The binder covered a surface of helices, strands and loops on an Actinomycetes protein of the polyketide cyclase / dehydrase and lipid transport family. Aromatic and aliphatic side chains dominated this site, interspersed with glutamines, exposed backbone and an aspartate.

Target sequence: MSLVCCKDGSLLGTAETIADVPFDRVRALLTSAGAPTLLGVSGRTTGLTIGVEPEQSMLWVHGGYWYQGEDLFIAQGPHDSDRTQVVYRIRNISGQPDLLIRLWQRSILKGQQHQLEQYAAELAQRL

Starting nanobody, numbered sequentially along the chain: QVQLQESGGGLVQPGGSLRLSCAASGRTISDHDMSWFRQAPGKEREFVAVALRGGIDTFYADSVQGRFTVSRDDAKNTVYLQMNSLKPEDTAVYYCAIPVDLGYRFSVFYWGQGTQVTVSS

Predicted starting complex, target first:
């Protein structure tokens, strides 16, 4: 997999939540070959391209056309924190107008906060 | 895994018509918006038309509005693009595309292999 740089695209949506997972564990994975396991889709990566920006504690995902998803991981406390904040961003990287993307991708944009909360719960259970 | 197979492309004179078909397999299209894109030589792939799931709603790029009609037959798992009043600038490879939600927050676009449409006098 080539590491394609995270593209600058217009922000369509954002969400944030707290995962009950130590940030030290997240940081260790982000700097290792295991970074894709943070997405919870490692066995189902057909059609996705995944990249890491470890200095920014970020993963990004491309869906092959318009979709860029970004997970930013932030320590919630001191260096030995028990919990990690996850900030999720969805960007339109297609060059098509945002209005068109919002229309035909309406269900993923509508549910992003709920879906991020589900992800955080699953991450805490796996790590 | 979804597979999309386009057909119906060919060579046509300006003002002519073609009907493209896109047969899907591995997934039923009834839960998905189905779209057409095109890519002319030296250009980026561009949106042409979309047929939304769950009804008859359709949307078109300005360049094809009034000339192209997208339709779907969910029972046959197929989407169509009727192209009328074709112009040389419509010359492109036409792709069928299906967006799929992967679990809880990712979107991926799956593409067909494309079918060539050439509009030439």
């Amino acid at each position: 997999m080539s590491l394609v740089c995270c593209k600058d695209g217009s922000l369509l949506g954002t969400a944030e939540t707290i995962a009950d997972v130590p940030f030290d564990r997240v940081r260790a994975l982000l700097t290792s070959a295991g970074a894709p396991t943070l997405l919870g889709v490692s066995g189902r990566t057909t059609g996705l391209t995944i990249g890491v920006e470890p200095e920014q504690s970020m993963l990004w995902v491309h869906g092959g056309y318009w979709y860029q998803g970004e997970d930013l991981f932030i320590a919630q406390g001191p260096h030995d924190s028990d919990r990690t904040q996850v900030v999720y961003r969805i960007r339109n990287i297609s060059g098509q107008p945002d209005l068109l993307i919002r229309l035909w991708q309406r269900s993923i944009l509508k549910g992003q906060q709920h879906q991020l909360e589900q992800y955080a719960a699953e991450l805490a259970q796996r790590l | 895994q979804v597979q999309l197979q386009e057909s119906g492309g060919g060579l046509v004179q300006p003002g002519g018509s073609l009907r493209l078909s896109c047969a899907a397999s591995g997934r039923t299209i009834s839960d998905h918006d189905m779209s057409w894109f095109r890519q002319a030589p030296g250009k980026e792939r561009e949106f042409v038309a979309v047929a939304l799931r769950g009804g008859i709603d359709t949307f078109y790029a300005d360049s094809v509005q009034g000339r192209f009609t997208v339709s779907r037959d969910d029972a046959k798992n197929t989407v169509y693009l009727q192209m009328n009043s074709l112009k040389p600038e419509d010359t492109a490879v036409y792709y069928c595309a299906i967006p799929v939600d992967l679990g809880y927050r990712f979107s991926v676009f799956y593409w067909g292999q494309g079918t060539q449409v050439t509009v030439s006098s």

The nanobody's CDR3 made most of the contacts, while framework and CDR2 residues gathered around target Tyr65 and Trp104. All structures and outcomes here were computed, and none came from an assay. Each trial was compared with the reference, the best design up to that point.

The first trial made the replacement Phe109Ala, and the binder's predicted hold loosened greatly. The phenylalanine had rested against target Tyr65, Trp66 and Trp104 while its backbone bonded to that of target Gly63. The variant could not be placed reliably, suggesting that a methyl group was too small to anchor CDR3 in this aromatic cluster.

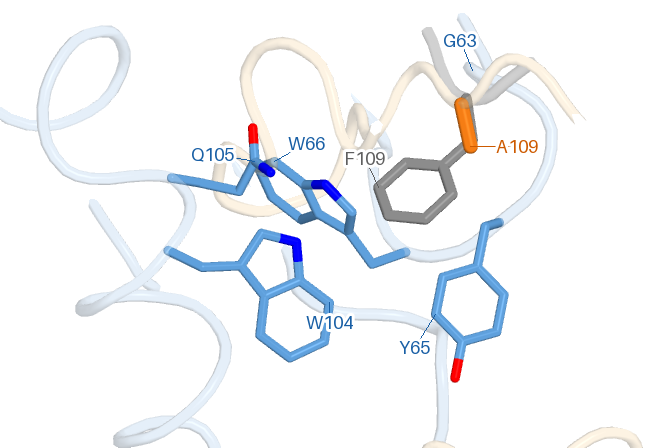
Phe109Ala laid onto the earlier pose, with the old side chain gray, the new one orange, and target residues including Tyr65, Trp66 and Trp104 blue. Only one of the repeated predictions is pictured each time, with dashes for its possible hydrogen bonds; some don't hold up in repeat predictions, and the text doesn't count them.

As for Asp57Phe, Asp101Pro and Phe106Gly, the binder was predicted to bind better, and it became the reference. Gly106 gave up the ring's packing against target Leu39, Val41, Val61 and Tyr67, but binder Tyr104 gained a hydrogen bond to target Asp71 and contact with Tyr88. Binder Pro101 only grazed the target, and position 57 had no lasting contact. The loop may have settled more favorably, though no single replacement could be credited.

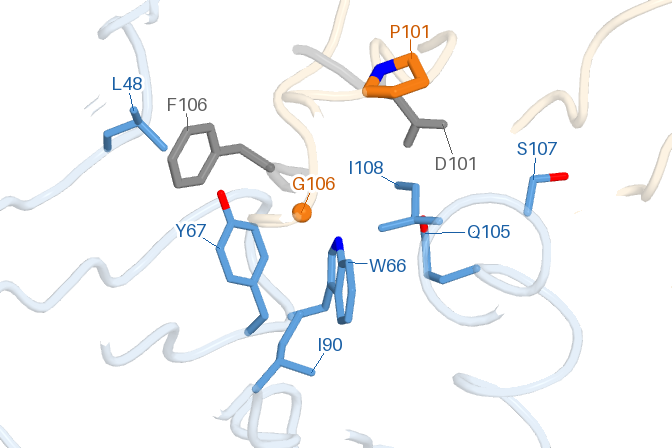
Phe106Gly and Asp101Pro near target Trp66, Tyr67 and Ile108.

With Pro101Phe, Gly106Met and Ser107Leu included, the binder was expected to fall far below the reference. All three added hydrophobic contacts, but binder position 107 lost its hydrogen bonds to target Gly64, Trp66 and Tyr67, and the nanobody shifted. Extra packing apparently could not make up for that disturbance.

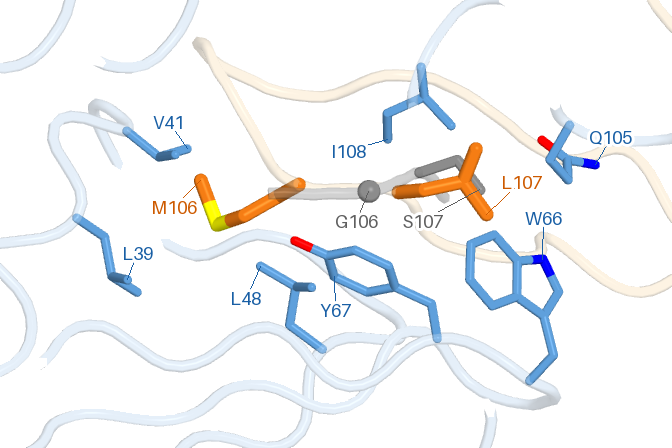
Ser107Leu and Gly106Met near target Leu39, Val41, Trp66 and Tyr67.

For Pro99Glu, the affinity prediction was an improvement, and the replacement was kept. Proline had made no stable contact, whereas glutamate hydrogen-bonded to target Trp104 and Gln105. A carboxylate suits their indole and amide donors, which probably outweighed the lost salt bridge between binder Asp33 and target Arg106.

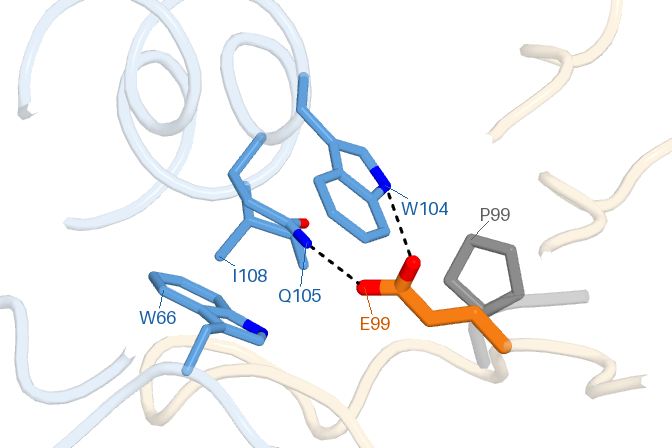
Pro99Glu near target Trp66, Trp104 and Gln105.

With Arg53Lys, Tyr104Phe and Ser107Lys in place, the modelled binder appeared much weaker than the reference. Binder position 53 lost its hydrogen bond to target Ser107, and position 104 its bonds to target Asp71 and Gln112. Binder Lys107 reached target Gln105 but abandoned serine's bonds to Gly64, Trp66 and Tyr67. Any of these polar losses could have contributed.

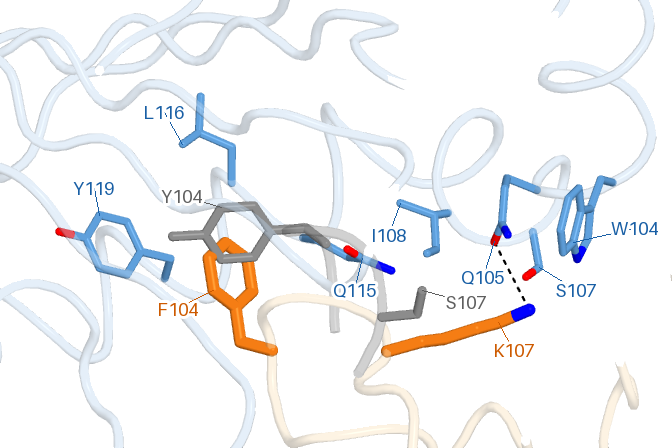
Tyr104Phe and Ser107Lys near target Gln105, Ile108 and Tyr119, with the old binder laid onto the new pose.

When His32Tyr, Tyr104Phe and Gly106Phe were present together, the predicted hold tightened, giving a new reference. The restored Phe106 lay among target Leu39, Leu48, Val61, Tyr67 and Tyr88. Binder Phe104 retained only target Gln115, and position 32 still had no settled partner. Filling the hydrophobic pocket plausibly repaid the loss of tyrosine's contacts, although the replacements were not separated.

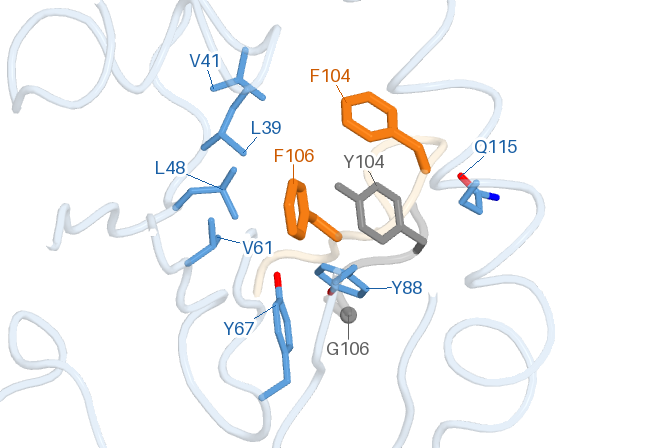
Tyr104Phe and Gly106Phe near target Leu39, Val61, Tyr67 and Gln115, with the old binder laid onto the new pose.

As for Asp33Thr, Gly103Phe and Phe104Tyr, predicted binding ended up far worse. Thr33 exchanged a hydrogen bond to target Trp104 for packing, binder Phe103 met target Leu39 and Val41, and binder Tyr104 lay along target Gln118, Tyr119 and Glu122. Losing glycine's flexibility may have mattered, but the contacts gave no clear explanation.

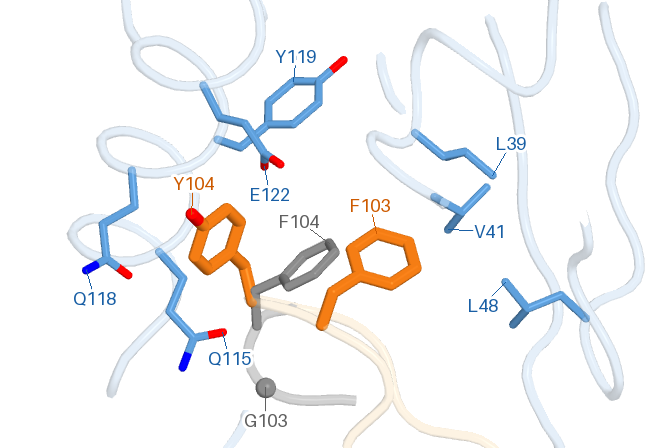
Phe104Tyr and Gly103Phe near target Leu39, Val41, Tyr119 and Glu122.

Carrying Arg53Gln, Ser107Asp and Phe109Tyr, the binder was predicted to underperform the reference badly. The three positions lost their hydrogen bonds to target Ser107, Tyr67 and Gly63, respectively, despite new bonds to target Trp66 and Gly64. Binder Tyr109 also left both target tryptophans, so its hydroxyl may have repositioned the ring.

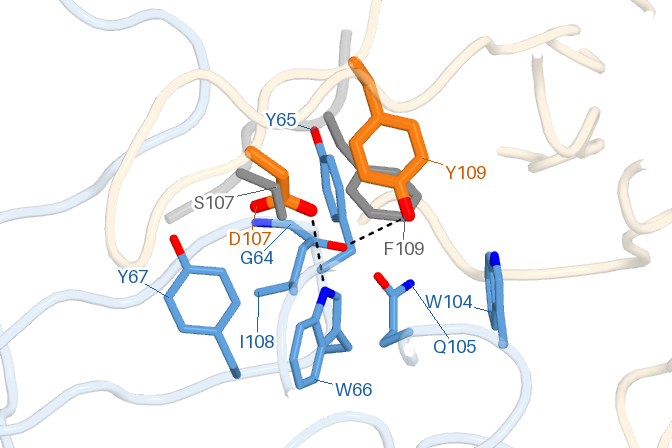
Phe109Tyr and Ser107Asp near target Gly64, Tyr65 and Trp66.

For Glu99Trp, computed affinity declined steeply. Hydrogen bonds to target Trp66 and Gln105 gave way to packing, the nanobody moved, and binder Phe109 lost target Gly63 and Tyr65. The indole seemed too bulky for this polar spot, dislodging a neighboring anchor.

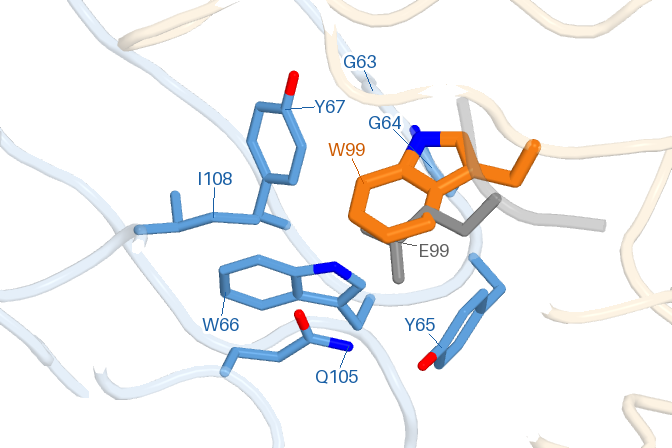
Glu99Trp near target Gly64, Trp66, Gln105 and Ile108.

With Phe106Leu, Ser107Met and Val108His in place, modelled binding fell far short of the reference. Leu106 kept only target Val61 from the pocket, Met107 leaned on target Ile108, and His108 traded target Leu48 for Thr46. Binder Phe109 again lost its backbone bond. Poorer pocket filling and a displaced loop were both plausible causes.

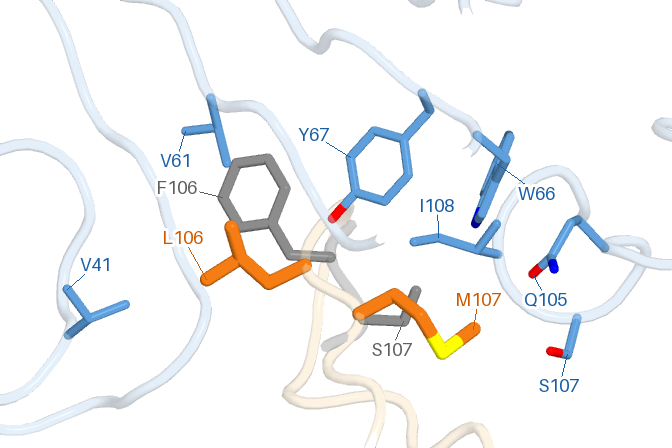
Phe106Leu and Ser107Met near target Val61, Tyr67 and Ile108.

Given Phe57Ser, Phe104Tyr and Phe106Gly, the predicted hold stayed about the same, and the reference was retained. Glycine vacated the pocket, while tyrosine recovered its hydrogen bond to target Asp71 and broad packing from Gln112 to Tyr119. Binder position 57 remained unengaged. Tyr104 with Gly106 thus looked like an alternative to the binder's paired phenylalanines.

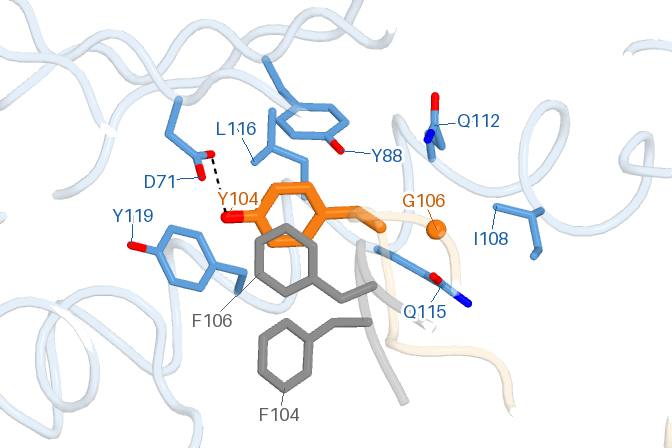
Phe104Tyr and Phe106Gly near target Asp71, Tyr88 and Gln112, with the old binder laid onto the new pose.

As for Phe106Lys, the binder was predicted to bind far worse, and no dependable bound arrangement emerged. Phenylalanine had occupied the pocket around target Leu39, Leu48 and Val61. Since glycine had been tolerated there alongside binder Tyr104, the cost probably included bringing a charge into nonpolar surroundings.

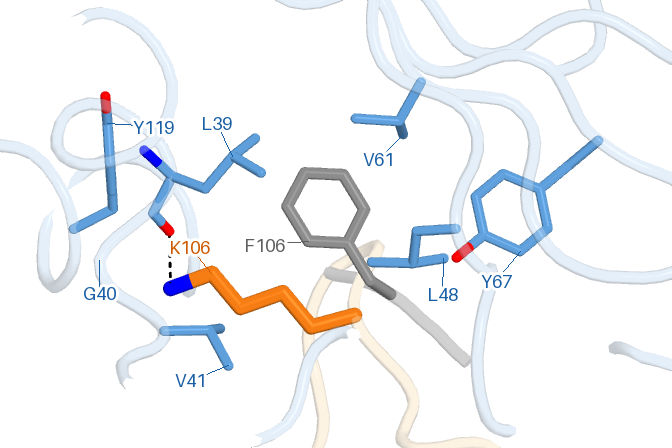
Phe106Lys near target Leu39, Leu48, Val61 and Tyr67.

As long as Ser107His was included, the binder was expected to trail the reference by a wide margin. Histidine preserved the backbone hydrogen bond with target Tyr67 and touched Ile108, but the nanobody shifted, its framework losing contacts with target Tyr65, Gln96 and Trp104. This isolated replacement suggested that serine's small size mattered.

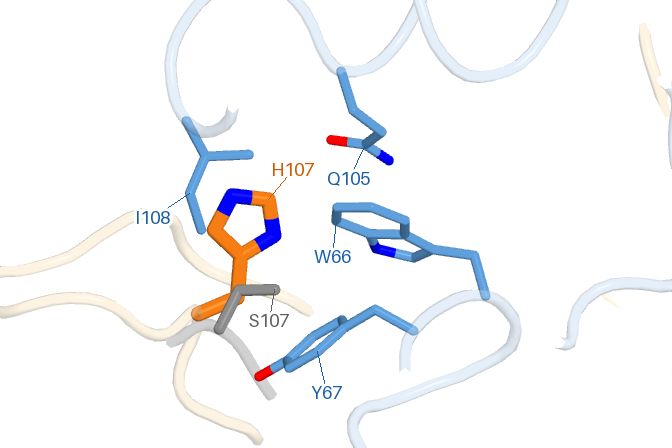
Ser107His near target Trp66, Tyr67 and Ile108.

For Phe104Ile, predicted affinity hardly departed from the reference, which stayed. Isoleucine lay against target Gln118 and Tyr119 instead of Gln115, while binder Arg105 and Phe106 lost target Tyr88 and Tyr67, respectively. This helical face seemed to accept different hydrophobic shapes.

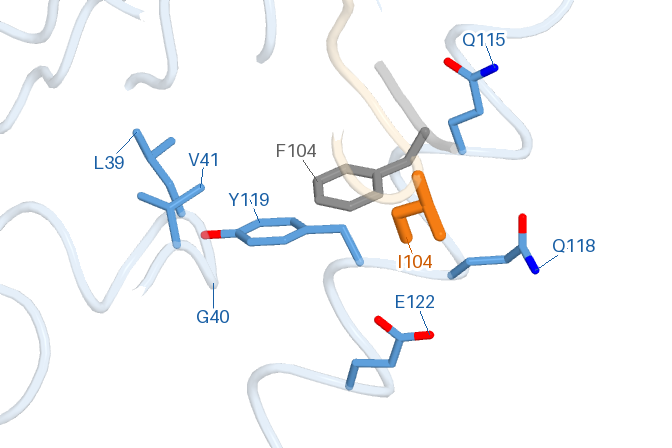
Phe104Ile near target Gln115, Gln118 and Tyr119.

With Phe104Gly, Arg105Phe and Val108Ile in place, the modelled binder appeared far weaker. Phe105 still lay against target Tyr88 and Tyr119 but could not reproduce arginine's salt bridge to Asp71. Binder Gly104 only brushed the surface, binder Ile108 lost target Gly47 and Leu48, and the nanobody moved. The missing charge pair was a likely contributor, though never tested alone.

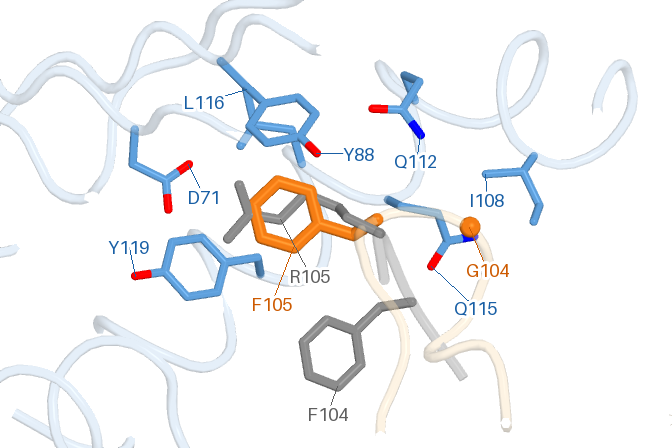
Arg105Phe and Phe104Gly near target Asp71, Tyr88 and Tyr119.

When Glu99Gln, Leu102Arg and Tyr110Leu were present, the predicted hold loosened. Glutamine kept the hydrogen bonds to target Trp66 and Gln105, and binder Arg102 took over Tyr110's bond to the backbone of target Thr46. A neutral amide may have been a weaker acceptor than the carboxylate, but the contacts did not settle the cause.

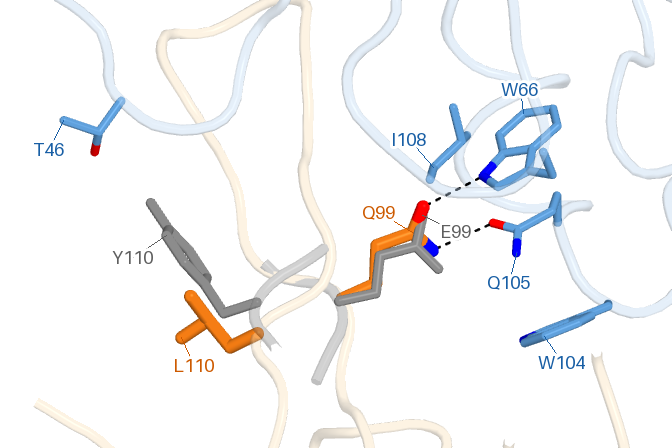
Glu99Gln and Tyr110Leu near target Thr46, Trp66 and Gln105.

As for Phe57Ser, Pro101Leu and Phe109Leu, computed binding ended up much worse. Ser57 found no regular partner, and Leu101 gained target Ile108. Binder Leu109 kept target Tyr65 but lost Trp66, Trp104 and the Gly63 backbone bond. That fitted a need for phenylalanine here, although removing proline might also have loosened the loop.

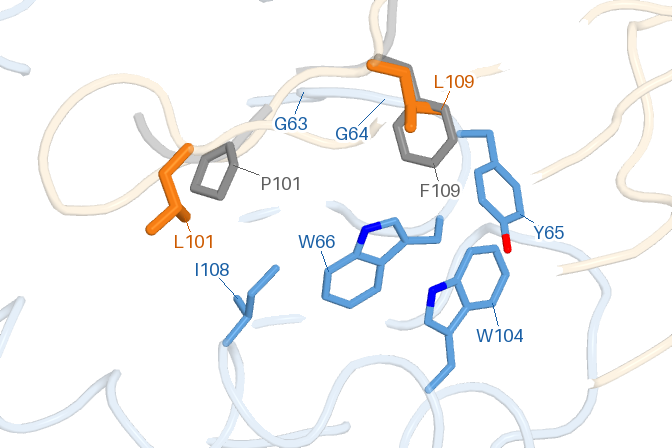
Phe109Leu and Pro101Leu near target Tyr65, Trp66, Trp104 and Ile108.

The best design came from the sixth trial and was predicted to bind far better than the start, with a confidently modelled interface. It carried His32Tyr, Asp57Phe, Pro99Glu, Asp101Pro and Tyr104Phe, with position 106 returned to phenylalanine.

Final sequence: QVQLQESGGGLVQPGGSLRLSCAASGRTISDYDMSWFRQAPGKEREFVAVALRGGIFTFYADSVQGRFTVSRDDAKNTVYLQMNSLKPEDTAVYYCAIEVPLGFRFSVFYWGQGTQVTVSS

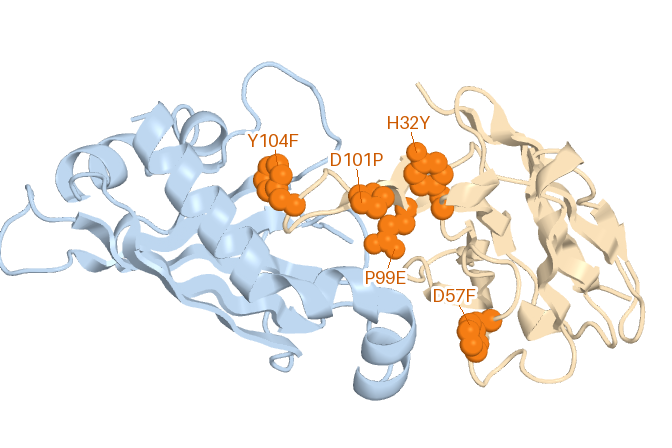
The final complex, with the target pale blue, the binder pale orange and side chains differing from the start as orange spheres.

The predictions favored a binder anchored through CDR3, with Phe109 in the target's aromatic cluster, Glu99 accepting hydrogen bonds beside it, and a small serine at 107. With less direct support, they favored binder Arg105 opposite target Asp71, and binder Val108 and Tyr110 along the target loop from Thr46 to Leu48. Binder Phe37, Phe47, Val50, Leu52 and Phe59 supplied hydrophobic cover around target Tyr65 and Trp104.

Binder positions 104 and 106 were best treated as a pair: either phenylalanine or isoleucine at 104 with a pocket-filling Phe106, or Tyr104 with Gly106. The predictions disfavored lysine at 106, bulk at 99 or 107, and loss of the phenylalanine at 109. Added packing was no advantage in designs where it came with a shifted nanobody or a broken backbone bond to target Gly63.